Substitutions in a minibinder against a DUF86 domain-containing protein

The target is a DUF86 domain-containing protein from Bacillota.

Target sequence: MKEHERNARILSSIISYCEQIDTTVRHFGKEYKIFLNNPIYRNAVSLCILQIGEQVGHLSDNFKLLHKEIPWRDIKLMRNIVAHRYGTVDHSITWDVVENDIPALEAFCRNILKKES

Starting binder sequence: MSEAERVAAALRRAIGEVLGGLDTEYISVRHQGQNKGRAHYLFSLDPKVSPYVSKETLERFFRENGVEAIKLEEDAYLLTLDRAAMERILRL

In silico complex, binder last:
Amino acid sequence: MKEHERNARILSSIISYCEQIDTTVRHFGKEYKIFLNNPIYRNAVSLCILQIGEQVGHLSDNFKLLHKEIPWRDIKLMRNIVAHRYGTVDHSITWDVVENDIPALEAFCRNILKKES
Amino acid sequence: MSEAERVAAALRRAIGEVLGGLDTEYISVRHQGQNKGRAHYLFSLDPKVSPYVSKETLERFFRENGVEAIKLEEDAYLLTLDRAAMERILRL
Repeated sequence: MKEHERNARILSSIISYCEQIDTTVRHFGKEYKIFLNNPIYRNAVSLCILQIGEQVGHLSDNFKLLHKEIPWRDIKLMRNIVAHRYGTVDHSITWDVVENDIPALEAFCRNILKKES
Repeated sequence: MSEAERVAAALRRAIGEVLGGLDTEYISVRHQGQNKGRAHYLFSLDPKVSPYVSKETLERFFRENGVEAIKLEEDAYLLTLDRAAMERILRL
């Protein structure tokens, strides 16, 4: 698989996980208090964030250099927070990702795929 | 400029100073949520400079200023500051 085709597939996967987060938020409610008090909600979101970070780690270095406007390392580090249970201590970290980082990442990925199609 | 942005900038500057005047272009600090007077910042060092940086010096600086630091990887930490720590960092 060529690098361009692999990166496009990775971006599509990232979009899919962002959509799953959106679906989860709509199902349970877009309020931190609901998120804080529901471990099923938190686990569903955390799994998606973990997968997004894994997919970002598979993007080529050249692609990341071409798109420096995205904080790729910070997105990968969000996975480390979730994987090491640091977000379990303060769920506001995960919630900030849901509110601020996920929508921006999804929009970027869709825009890149739109340009390349 | 928001308080989160001022604290992030102050952290970058203070970290650069404690590391012997390291240029802040090699230091990333990004606000990553807050709850009940505690704010979280994602701190990382550019990998090109990290091998030349004393991590013990960094961790001592954080400890001495009441900054909770959890290591995420060799060159990255999750920093957590309460109100007192934020005020201390802003005064540096």

All structures and outcomes described here come from computation, not from measurement.

If the starting binder, the first reference, is given S44D, it is predicted to bind worse. S44, on strand 2, only grazes target R73, and with aspartate the binder cannot be placed reliably on the target. Repulsion from nearby target D74 is a possible cause.

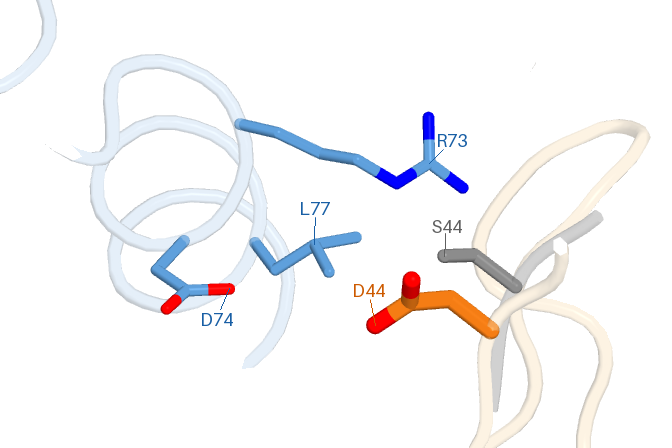
S44D near target R73, D74 and L77, with the old side chain gray, the new one orange and target residues blue. Only one of the repeated predictions is pictured each time, with dashes for its possible hydrogen bonds; the text follows the consensus of the predictions, so the two can differ.

The next variant carries L42A, and predicted affinity worsens. L42, also on strand 2, rests against target D74 and L77, whereas alanine only brushes target I81. Binder D75 gains a salt bridge to target R73, but this apparently cannot make up for leucine's lost bulk.

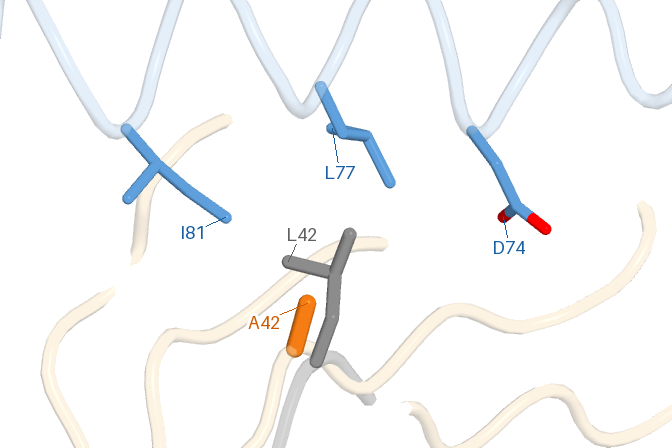
L42A with target D74, L77 and I81.

With Q32Y, computed binding comes out stronger than for the reference. On strand 1, glutamine hydrogen-bonds to target D96 and D101. Tyrosine bonds to target D74 and D101 and lies against D74, M78 and V97. Its ring probably helps by covering nonpolar surface while its hydroxyl still serves an acidic neighborhood. The backbone of binder G33 now bonds to target D96, and binder D75 pairs with target R73. This variant becomes the reference.

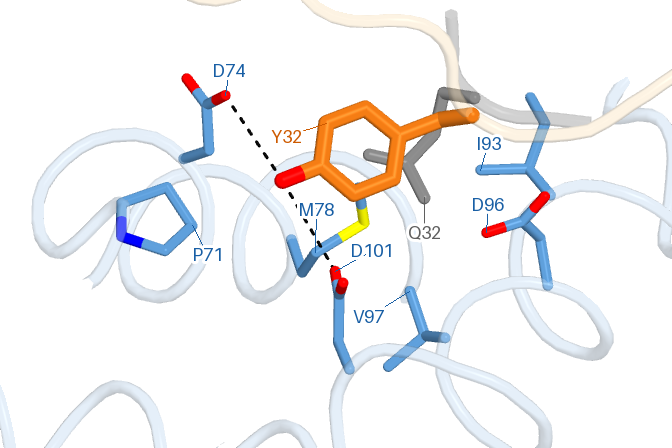
Q32Y among target residues including D74, M78, D96, V97 and D101.

For K55M, modelled binding improves over the reference. Neither lysine nor methionine at this helix 2 position makes lasting contact with the target, and binder Y32 loses its hydrogen bond to target D101. The contacts do not explain the gain. M55 is carried forward.

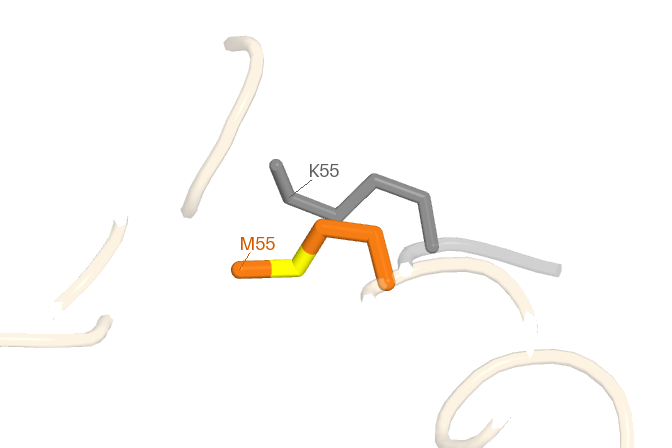
K55M, with no target residue close enough to draw.

Together, K36E, A39R and R91A are predicted to render the binder more potent at binding. They sit in a loop, strand 2 and helix 3, respectively, and none engages the target steadily before or after. The cause is unclear, and no single substitution can take the credit. All three join the reference.

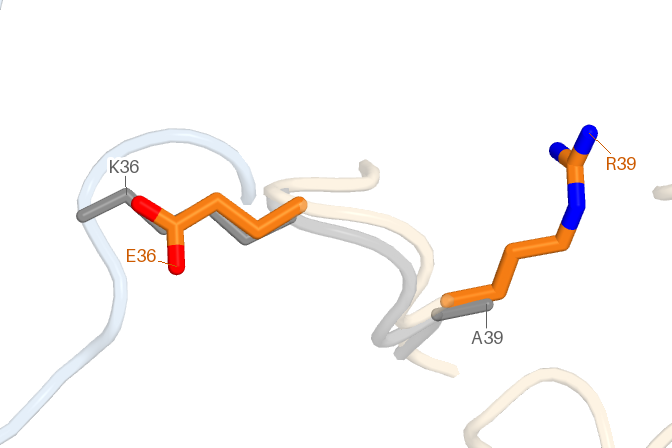
K36E and A39R, with no target residue within drawing range.

Relative to this reference, D75Y weakens the predicted association. The loop aspartate forms a salt bridge with target R73, which the uncharged tyrosine hardly reaches. Hydrogen bonds from the binder's K71 backbone to target R85 and from binder E73 to target N80 also disappear. New contacts, including a backbone bond from binder E74 to target R73, seem not to compensate.

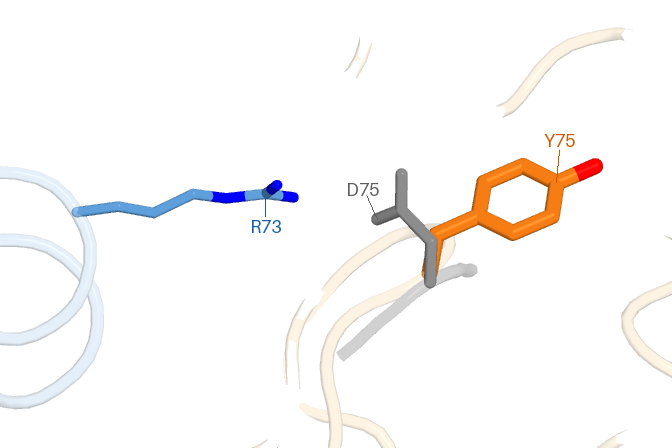
D75Y beside target R73.

If the binder is given K71D, it is expected to bind worse. This strand 3 position hydrogen-bonds to target R85 through its backbone, a bond that aspartate keeps, and binder Y32 regains its bond to target D101. These contacts offer no clear reason for the decline, and K71 stays.

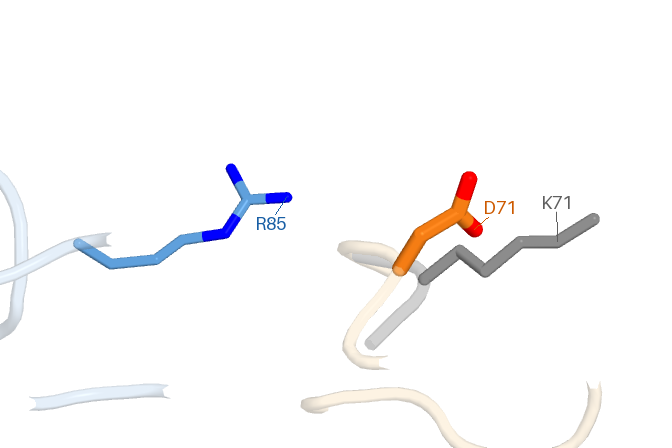
K71D beside target R85.

The next variant combines Y32K, S44V and I70S, and predicted affinity falls sharply. K32 forms salt bridges with target D96 and D101 and still touches M78, but gives up D74 and V97. V44 leans on target R73, as serine does in the reference, while S70 on strand 3 loses isoleucine's contact with target R85. Hydrogen bonds from binder G33, L45 and E73 go too. Reduced packing may outweigh the new charge pairs, though the substitutions cannot be judged separately.

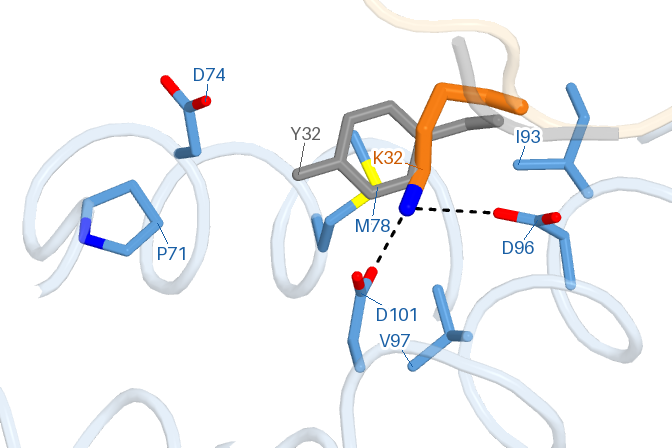
Y32K among target residues including D74, M78, D96, V97 and D101.

With D75K, computed binding comes out weaker than for the reference. Lysine cannot keep the salt bridge and puts a positive charge near target R73. Binder L72 and E74 gain backbone hydrogen bonds, but binder I70 and K71 let go of target R85. Since tyrosine and lysine both fare worse here, aspartate's negative charge probably matters.

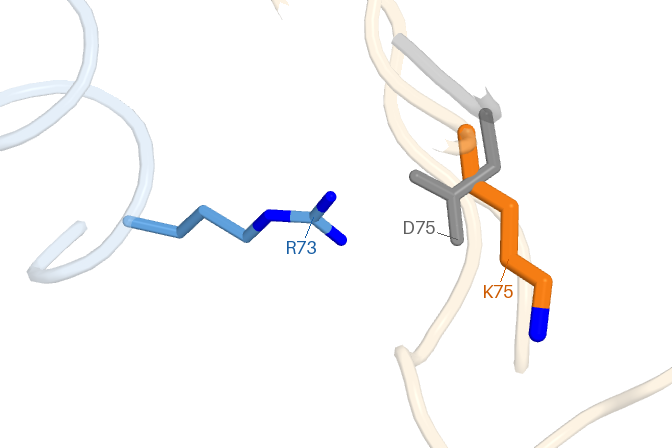
D75K beside target R73.

For R30V, modelled binding deteriorates greatly. From strand 1, arginine lies against target P71 and forms salt bridges with target D74 and D101. Valine is short and neutral, and scarcely meets D74. Binder Y32 also loses its hold on target D74, suggesting that arginine both matches the acidic patch and helps seat the neighboring ring.

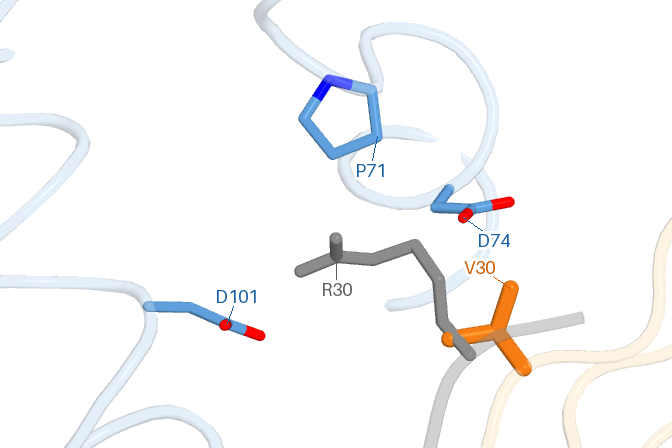
R30V with target P71, D74 and D101.

K71Q is predicted to leave the binder about as potent at binding as the reference. Glutamine preserves the backbone hydrogen bond to target R85, which requires no particular side chain. Lysine's positive charge thus looks dispensable, and the earlier cost of aspartate may reflect its negative charge or its poorer fit to a strand. The reference keeps K71.

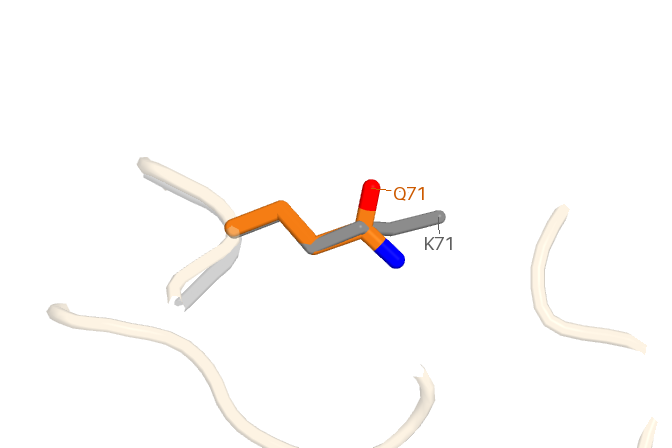
K71Q, with no target residue near enough to draw.

Relative to the reference, R30L, Q34H and L42Q together greatly weaken the predicted association. Beforehand, R30 pairs with target D74 and D101, the backbone of Q34 on strand 1 bonds to target S92, and L42 rests on target D74. Afterward, the modelled complex is too uncertain to read contacts from. Losing arginine is a plausible contributor, given R30V, but the other substitutions may share the blame.

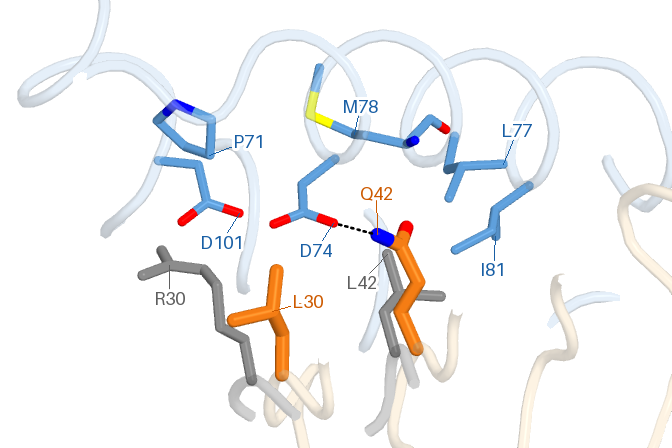
L42Q and R30L with target P71, D74, L77, M78, I81 and D101.

Given Y32L, the binder is expected to bind worse. Leucine nestles against target M78 and I93 but lacks tyrosine's hydrogen bond to target D74 and its packing with D74 and V97. Binder R30, L42 and L78 find new nonpolar contacts, while binder G33 and K71 lose backbone bonds. Hydrophobicity alone seems insufficient here.

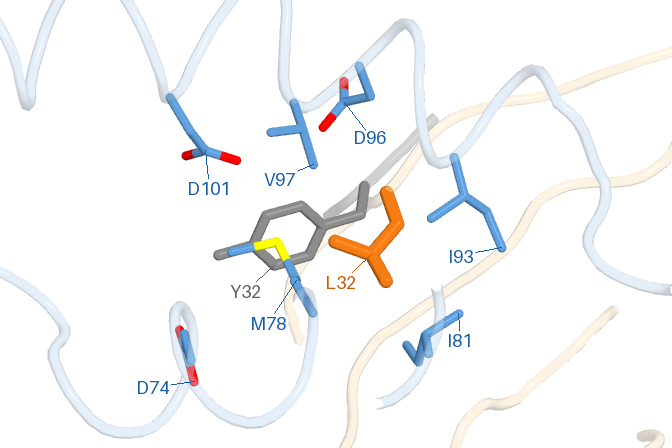
Y32L among target residues including D74, M78, I93 and V97.

The next variant carries Y32H, and predicted affinity drops steeply. Histidine retains the hydrogen bond to target D74 and the contact with M78, but no longer packs against D74 or V97. Binder G33 and E73 lose their bonds to target D96 and N80, respectively. A ring with a hydrogen bond is apparently not enough either. Histidine's smaller, more polar ring may cover this surface poorly, which would also fit leucine's milder penalty.

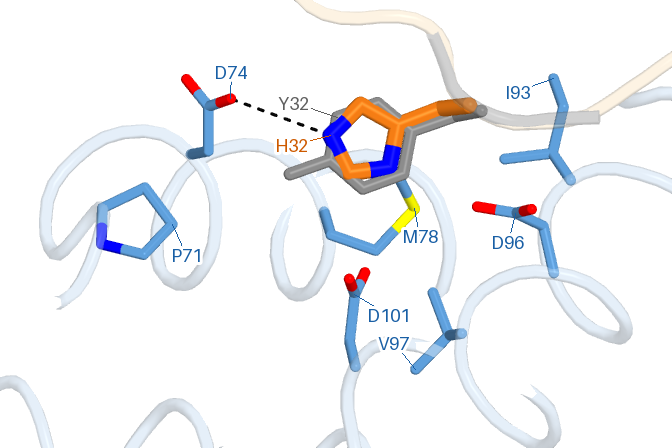
Y32H among target residues including D74, M78, D96 and V97.

With Y32Q, R39A and M55K, all returns to starting residues, computed binding comes out far weaker than for the reference. Glutamine touches target M78 and bonds to D96 and D101, but leaves D74 and V97. Binder G33, I70 and K71 also lose their contacts. Binder positions 39 and 55 still have no steady target partner. The visible changes point to position 32, yet K55M helped on its own, so reversing it may also count.

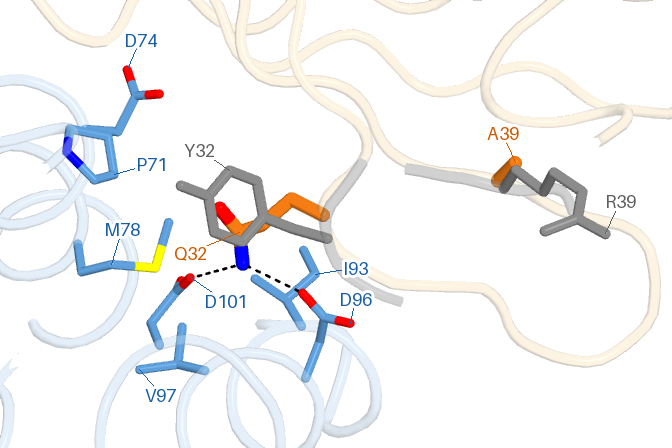
Y32Q and R39A with target residues including D74, M78, D96, V97 and D101.

For H40S, modelled binding deteriorates versus the reference. On strand 2, histidine hydrogen-bonds to target D90 and sits against D90 and I93. Serine keeps only the I93 contact, probably because it is too short to reach the aspartate. Contacts with target R85 vanish as well, and H40 is retained.

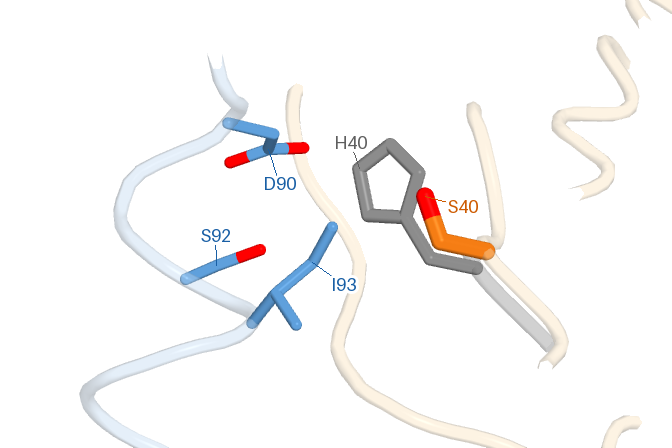
H40S with target D90, S92 and I93.

The best design overall carries Q32Y, K36E, A39R, K55M and R91A. It is predicted to bind far better than the starting binder, and its interface is modelled with confidence.

Final sequence: MSEAERVAAALRRAIGEVLGGLDTEYISVRHYGQNEGRRHYLFSLDPKVSPYVSMETLERFFRENGVEAIKLEEDAYLLTLDRAAMERILAL

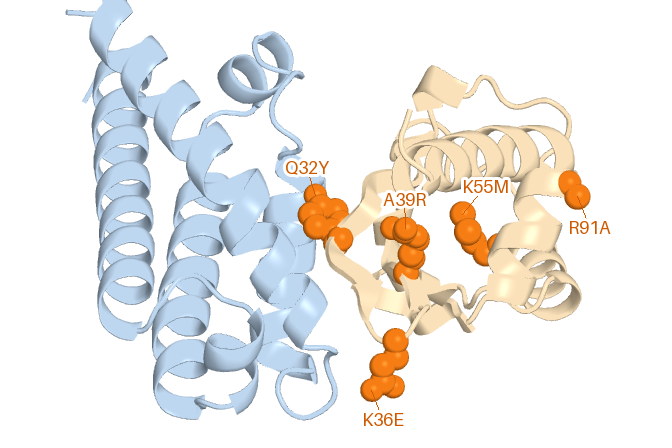
The whole final complex, with the target pale blue, the binder pale orange and side chains that differ from the start as orange spheres.

Against this target, the predictions favor a binder that combines charge pairing with close packing. On strand 1, they favor arginine at 30, facing target D74 and D101, and tyrosine at 32, bonding to target D74 while covering M78 and V97. On strand 2, they favor leucine's bulk at 42 and a side chain at 40, such as histidine, that can reach target D90. Aspartate at binder position 75 complements target R73. Binder L72, A76 and L78 cover target L77, I81 and I93, and binder E73 also pairs with target R73, although no variant tests these positions.

The predictions disfavor shortening binder residues 30, 40 or 42, replacing Y32 with a smaller polar or purely aliphatic residue, removing the acid at 75, or placing aspartate at 44 or 71. They also favor keeping binder M55 and the group of E36, R39 and A91, for reasons the contacts do not reveal.